Design review of a minibinder against a Chloroflexota mismatch-specific DNA glycosylase

The starting design is a 65-residue, three-helix minibinder modelled against a mismatch-specific DNA glycosylase from Chloroflexota. The target sequence may represent one domain of the enzyme.

Target: MNRARNLDVPPTLPDLLVPGLDLVFVGINPGETSARLGHYYANRGNAFWSLLAGSPLVSRGVGPEDDAALARATPLRIGFTDVVKRVETDSSKVETAEIREAAPAFRARLAHATPRAVCFTGARQFDVLFPGERGAWGHQEVDLVGAQIWVIPSTSGRAVAYRGEIAPILEDLAAALGVQRTGMAR

Starting design: MTKEEILEALQRDFGFSPQVISDLEKELRIAAAITVARQGGSSDEAIEEAEEEILEEILEELRRQ

A model of the two together, with the target as the first chain:
Amino acid sequence: MNRARNLDVPPTLPDLLVPGLDLVFVGINPGETSARLGHYYANRGNAFWSLLAGSPLVSRGVGPEDDAALARATPLRIGFTDVVKRVETDSSKVETAEIREAAPAFRARLAHATPRAVCFTGARQFDVLFPGERGAWGHQEVDLVGAQIWVIPSTSGRAVAYRGEIAPILEDLAAALGVQRTGMAR
Amino acid sequence: MTKEEILEALQRDFGFSPQVISDLEKELRIAAAITVARQGGSSDEAIEEAEEEILEEILEELRRQ
């Protein structure tokens, strides 16, 4: 069965979640490029992978093609999901109501995976799920199904102003999970 | 399956604690009410049906993993 022009984009980007992860990154929804390529944060303009590769969260250079392998990596086992699993290039078109409708399934997926921490790659999905609860970027006072919650600015689009702010947060997150780039202590 | 039966299956098959179930129920009611409102409804019966549909999808998804 041949597809029409726009049907070569899958309807979603499957979660990279398994039990036993240390850390899960959580976006709003998968973009078209990431869904087509089958890898998280795969848009060339997205700073996620360069920030991750420069952080103590991983032990060597990584790119989008490594996303699934991070579940078995050292120093930390890392996974990926989104609150809303619908492909949409412009995340501003994902309405607040749609995020709230997806919340029970999202919570159940995390309750099954039981990560030690989750990191939202943007404030909006956090603010919708935890209205009025966000503090400064980084570690949050509220937990999610027993996991620590961390929030960083979005790594996409006009996020360039936040790059210098994101890197220290990733260092703090690694330390909270028992990893430091220098000294190699927990 | 009823809402109660699905929640019991989640506890039994996936080890969800009572606290996780309680939190899930609260979010479920909100999600179901929003879904029904976007379809133009508001009745408790419609909301309960939407809760069951959402839970059935959750259980099915977790079983596929």
């Amino acid at each position: 069965m041949n597809r029409a022009r726009n049907l070569d984009v899958p309807p979603t980007l499957p979660d990279l979640l398994v039990p036993g992860l240390d850390l899960v990154f959580v976006g709003i929804n998968p973009g078209e490029t990431s869904a087509r390529l089958g890898h998280y944060y795969a848009n060339r303009g997205n700073a996620f992978w360069s920030l991750l590769a420069g952080s103590p969260l991983v032990s060597r250079g990584v790119g989008p093609e490594d996303d699934a392998a991070l579940a078995r990596a050292t120093p930390l086992r890392i996974g990926f999901t989104d609150v809303v699993k619908r492909v949409e290039t412009d995340s501003s078109k994902v309405e607040t109501a749609e995020i709230r409708e997806a919340a029970p399934a999202f919570r159940a997926r995390l309750a099954h995976a039981t990560p030690r921490a989750v990191c939202f790659t943007g404030a909006r999905q956090f603010d919708v799920l935890f209205p009025g609860e966000r503090g400064a970027w980084g570690h949050q006072e509220v937990d999610l199904v027993g996991a620590q919650i961390w929030v960083i600015p979005s790594t996409s689009g006009r996020a360039v102003a936040y790059r210098g702010e994101i890197a220290p947060i990733l260092e703090d997150l690694a330390a909270a999970l028992g990893v430091q780039r220098t000294g190699m202590a927990r | 399956m009823t809402k109660e039966e699905i929640l019991e299956a989640l506890q039994r098959d996936f080890g969800f604690s009572p606290q996780v179930i309680s939190d899930l129920e609260k979010e479920l009611r909100i999600a179901a009410a929003i879904t029904v409102a976007r379809q133009g409804g508001s009745s408790d019966e419609a909301i309960e049906e939407a809760e069951e549909e959402i839970l059935e999808e959750i259980l099915e998804e977790l079983r596929r993993q």

The binder lies along a helical stretch of the target, from Ala97 to His112. At one end, binder Ile34, Thr35 and Arg38 meet target Glu101. In the middle, binder Leu24, Glu27, Leu28, Ala31 and Ile58 surround target Pro104, while binder Asp23 and Glu27 reach target Arg107. At the other end, binder Phe14, Phe16, Leu62 and Gln65 gather around target His112.

All structures and outcomes here are computed, and none has been confirmed by experiment. Each step mutates the best design so far, called the template, and is compared with it.

1. Carrying E27K, the binder is predicted to bind far less well than the template. Glu27, on the binder's second helix, rests against target Ala103, Pro104 and Arg107 and forms a salt bridge with the arginine. With lysine there, the model cannot place the binder with confidence. The likely cause is that an attractive charge pair becomes a repulsive one. Glu27 stays.

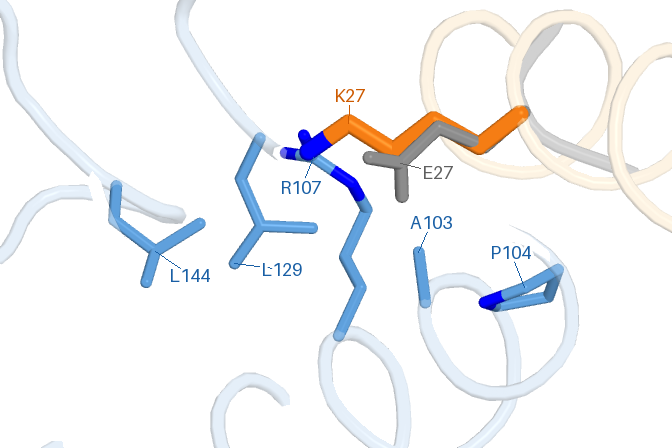
E27K overlaid on the template's pose near target Ala103, Pro104 and Arg107, with the old side chain in gray, the new one in orange and target residues in blue. Here and below, any dashes link polar atoms that lie close in one sampled model; the text goes by what most predictions agree on, which may be fewer bonds.

2. For the variant with F16V and L62R, we'd expect much weaker binding. Phe16, in the loop after the binder's first helix, covers target Ala108, Ala111 and His112, and Leu62 on its third helix also touches His112. The variant has no reliable pose. Shrinking one hydrophobic side chain and charging the other may undo this end of the interface, though their effects cannot be separated. Both mutations are dropped.

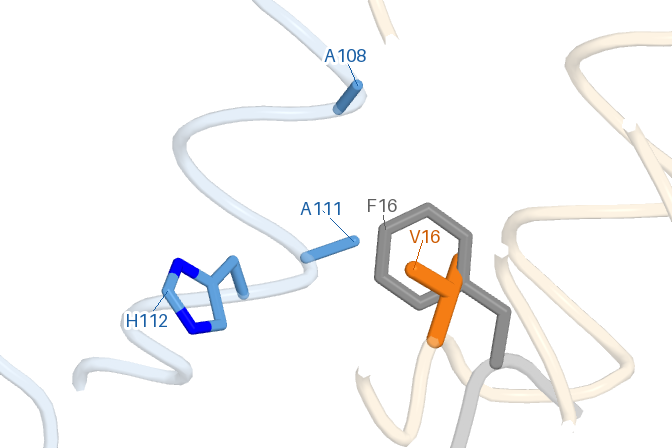
F16V overlaid on the template's pose beside target Ala108, Ala111 and His112.

3. Given E61N, the model expects diminished binding. Glu61, on the binder's third helix, lies against target Arg109 but also near the like-charged target Asp15. Asparagine makes no lasting contact, and binder Arg38 loses its packing against target Glu101. Keeping an acidic side chain by Arg109 may be worth more than relieving the repulsion. The template is unchanged.

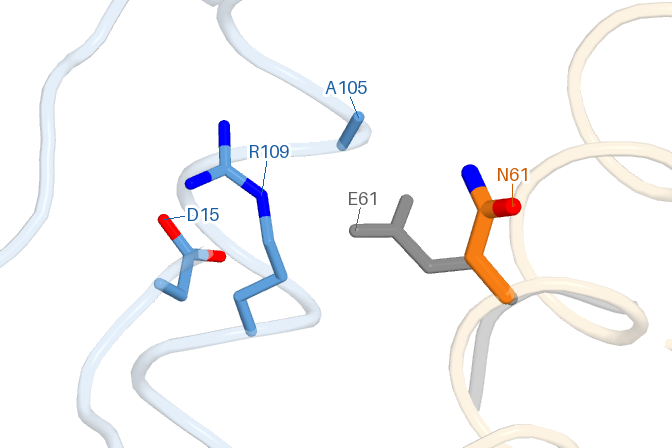
E61N with target Asp15, Ala105 and Arg109.

4. With I58M, the binder is greatly impaired in predicted binding. Ile58, on its third helix, sits against target Pro104 and Ala105, and the methionine variant yields no trustworthy placement. Both residues are hydrophobic, so shape is the plausible issue: compact, branched isoleucine may fit this shallow surface better than a long, flexible chain. Ile58 is retained.

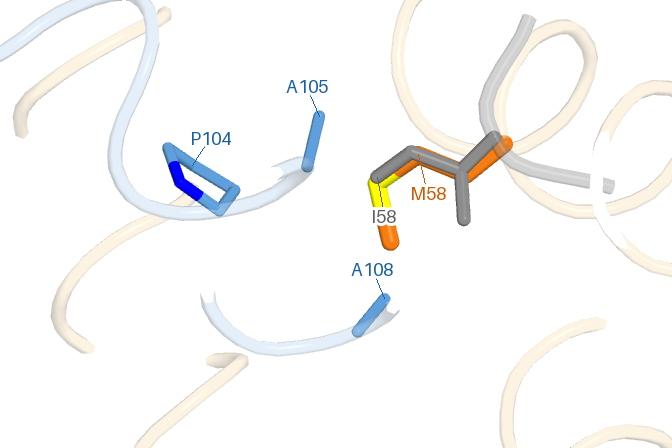
I58M with target Pro104, Ala105 and Ala108.

5. For E27D together with S42G, we'd expect stronger binding than the template's. Binder Asp27 keeps the salt bridge to target Arg107 and the contacts with Ala103 and Pro104, but no longer packs against the arginine. Binder Arg38 also loses its packing against target Glu101. Binder position 42, in a loop, has no steady target contact as serine or glycine. A shorter acid could hold the charge pair with less flexibility, or glycine could ease the turn, so neither can be credited alone. Both enter the template.

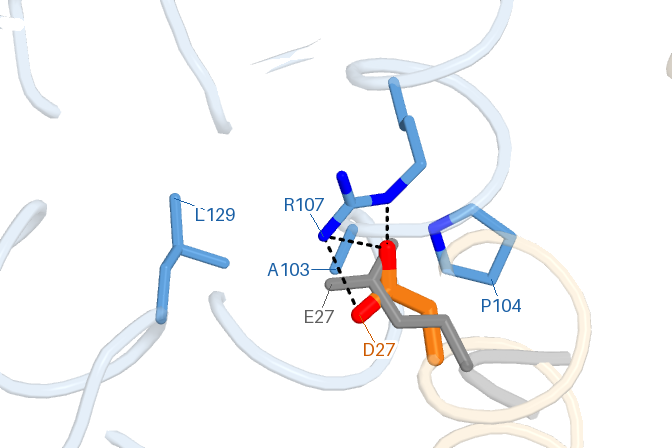
E27D with target Ala103, Pro104 and Arg107.

6. Given F16I and I34F, the model expects sharply reduced binding. Binder Ile16 touches target Ala111 but loses the phenylalanine's contact with Ala108. On the binder's second helix, Phe34 meets the same target residues as isoleucine: Ala97, Arg100 and Glu101. Binder Leu24 shifts from target Pro104 to Ala108, suggesting a disturbed fit at the center. Neither mutation is kept.

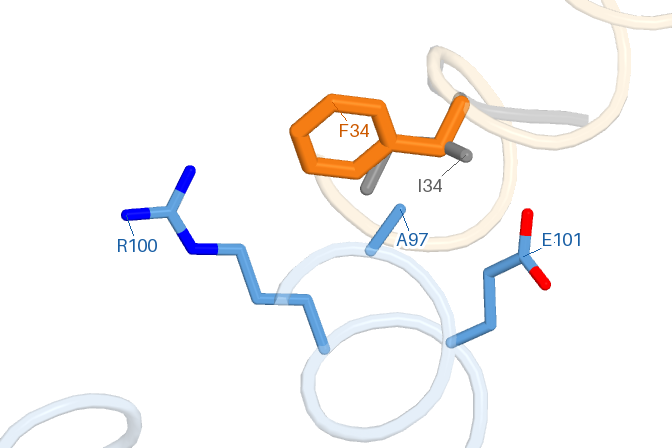
I34F with target Ala97, Arg100 and Glu101.

7. Carrying I34Q and R38L, the binder is predicted to bind less well. Its Gln34 hydrogen-bonds to the backbone of target Ala97 and still touches Ala97 and Arg100, but leaves Glu101. Further along the helix, Leu38 makes no steady contact, so the salt bridge from Arg38 to target Glu101 is gone. Binder Ile54 gains contact with target Pro104. The new interactions apparently do not repay the two lost holds on Glu101, and the template stands.

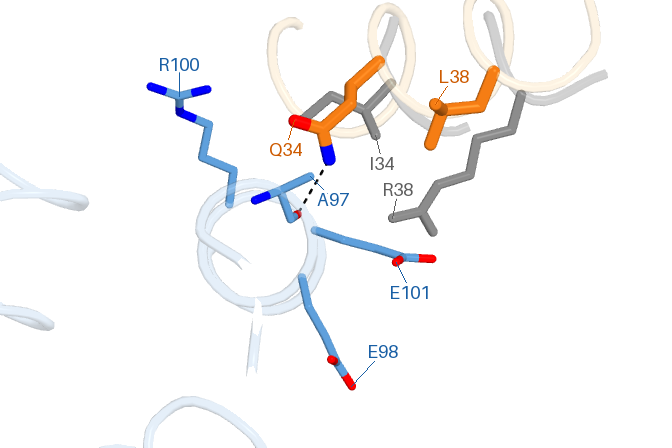
I34Q and R38L with target Ala97, Glu98, Arg100 and Glu101.

8. For the variant with L24F and I34L, we'd expect far weaker binding. Binder Phe24 still touches target Pro104, and Leu34 keeps all of isoleucine's partners. However, binder Asp23 loses both its packing and its salt bridge with target Arg107, while binder Asp27 gains packing there. The bulkier ring one residue from Asp23 may displace it, but the leucine could contribute too. Both are discarded.

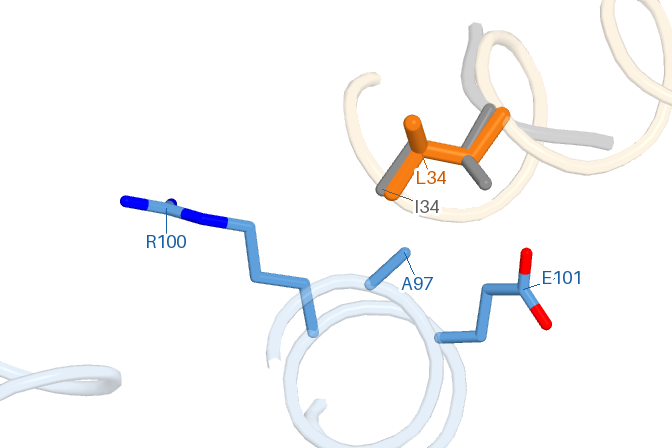
I34L with target Ala97, Arg100 and Glu101.

9. Given I34R alone, predicted binding falls. Isoleucine packs against target Ala97, Arg100 and Glu101, whereas arginine keeps only Glu101 and brings a positive charge close to Arg100. Binder Ile30 also loses contact with Arg100. Repulsion and lost nonpolar packing probably both count, and Ile34 stays.

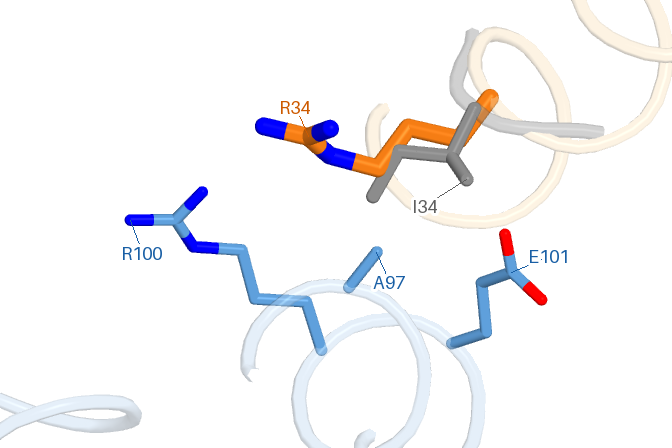
I34R with target Ala97, Arg100 and Glu101.

10. With D27Q, the binder is impaired in modelled binding. Its Gln27 lies against target Pro104 and Arg107 but gives up the salt bridge and the Ala103 contact. Binder Arg38 regains packing against target Glu101, while binder Ile30 leaves target Arg100. Read alongside E27K, this suggests that negative charge is what suits position 27. The template keeps Asp27.

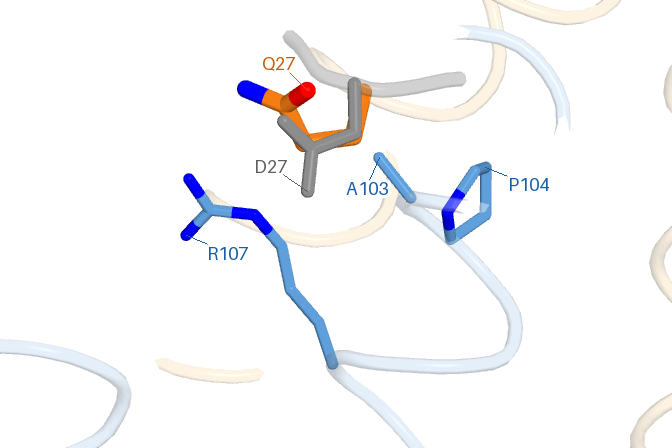
D27Q with target Ala103, Pro104 and Arg107.

11. For the A46E variant, we'd expect stronger binding. This position, early in the binder's third helix, has no steady target contact before or after, so contacts do not explain the gain. Glutamate near a helix's N-terminus can stabilize it, which is one possible reason. A46E joins the template.

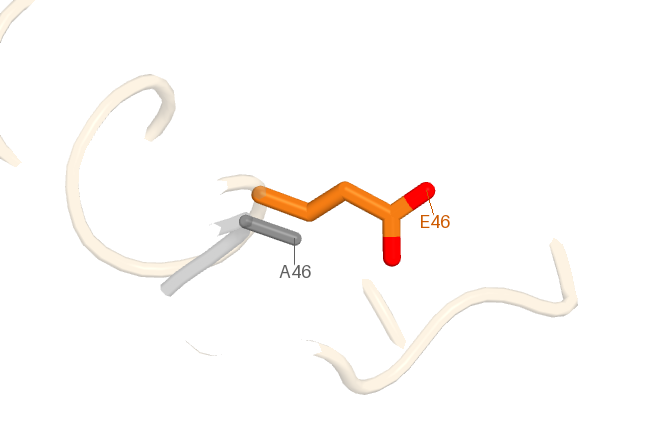
A46E, with no target residue close enough to be drawn.

12. Given D23Y, the model expects diminished binding. Asp23, on the binder's second helix, both touches target Arg107 and forms a salt bridge with it. Tyrosine keeps the packing and reaches target Val145, but cannot supply the charge. The added nonpolar contact seems a poor trade for the ion pair, and Asp23 remains.

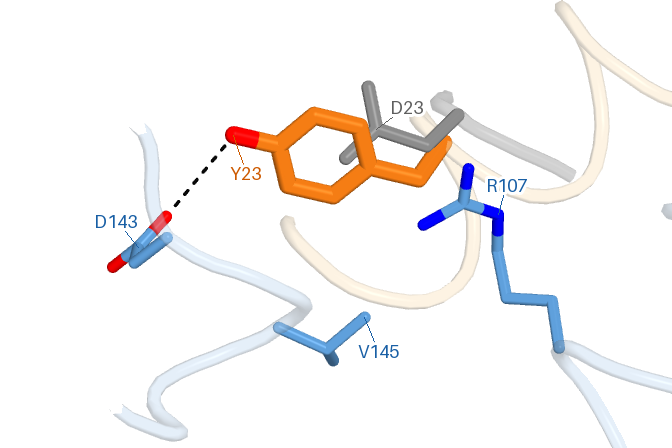
D23Y with target Arg107, Asp143 and Val145.

13. Carrying D44E, the binder is improved in predicted binding. Neither acid makes a lasting target contact from this position near the start of the binder's third helix, so the interface offers no explanation. The charge is unchanged, and glutamate's greater helix propensity might help the fold. D44E is carried forward.

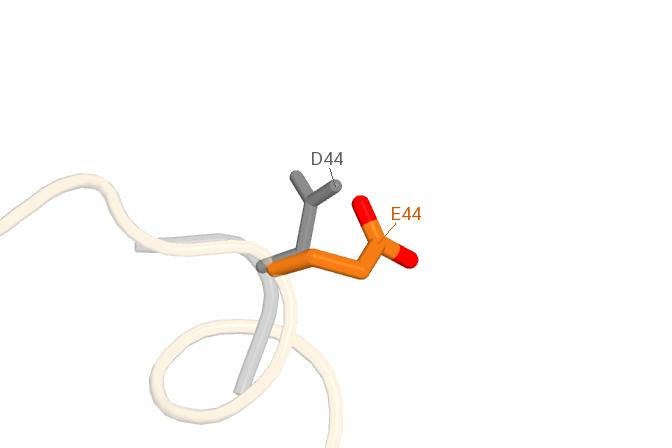
D44E, with no target residue near enough to show.

14. For the L62E variant, we'd expect much weaker binding. In the template, binder Leu62 rests on target Ala108 and His112. With glutamate, the model finds no dependable pose. As with the arginine in step 2, a charged group probably suits this largely nonpolar patch poorly, and here the change is tested alone. Leu62 is retained.

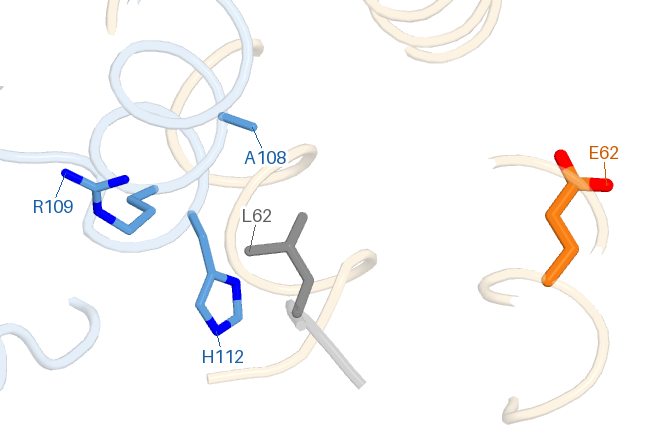
L62E overlaid on the template's pose beside target Ala108, Arg109 and His112.

15. Given F16I alone, the model expects weaker binding. Binder Ile16 still touches target Ala108 and Ala111, and binder Leu24 gains contact with Ala108. However, binder Ile54 loses target Pro104, and binder Leu62 loses target His112. The aromatic ring may help seat the third helix. The drop is smaller than in step 6, hinting that I34F added to that loss, although the templates differ. Phe16 stays.

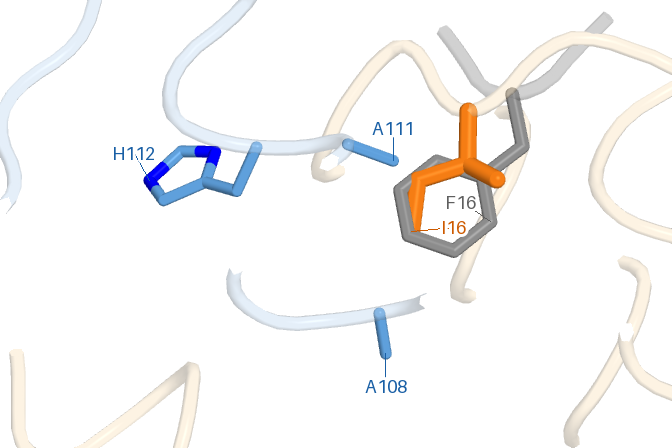
F16I with target Ala108, Ala111 and His112.

The best design is the template from step 13, carrying E27D, S42G, D44E and A46E. It is predicted to bind far better than the starting design, with a confidently modelled interface.

Final design: MTKEEILEALQRDFGFSPQVISDLEKDLRIAAAITVARQGGGSEEEIEEAEEEILEEILEELRRQ

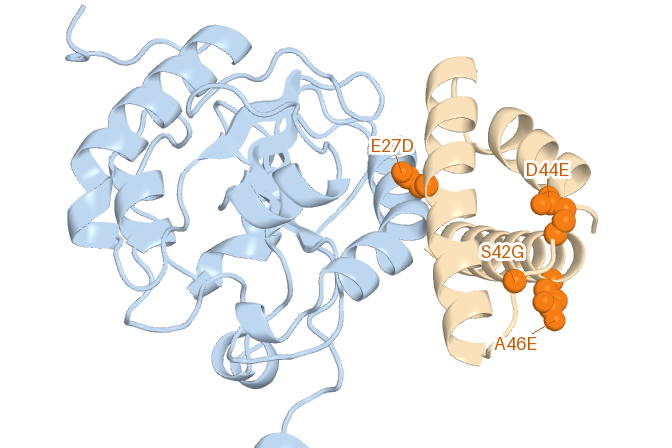
The final complex, with the target in pale blue, the binder in pale orange and side chains that differ from the start as orange spheres.

Against this target, the predictions favor a closely fitted hydrophobic face with complementary charges beside it. Target Pro104 is the center, surrounded by binder Leu24, Leu28, Ala31, Ile54 and Ile58, where even methionine at 58 fares badly. Target Arg107 calls for acids at binder positions 23 and 27. The patch of target Ala108, Ala111 and His112 favors an aromatic at binder position 16 and an uncharged, hydrophobic residue at 62, with binder Phe14 and Gln65 also contacting His112. Near target Arg100 and Glu101, the favored binder pair is Ile34 for packing and Arg38 for a salt bridge, though only arginine at 34 is tested by itself.

The predictions argue against positive charge facing target Arg100 or Arg107, against replacing the acid at binder position 23, 27 or 61 with a neutral residue, and against assuming that hydrophobic side chains are interchangeable. Away from the interface, they favor glutamate at binder positions 44 and 46, possibly because it steadies the third helix.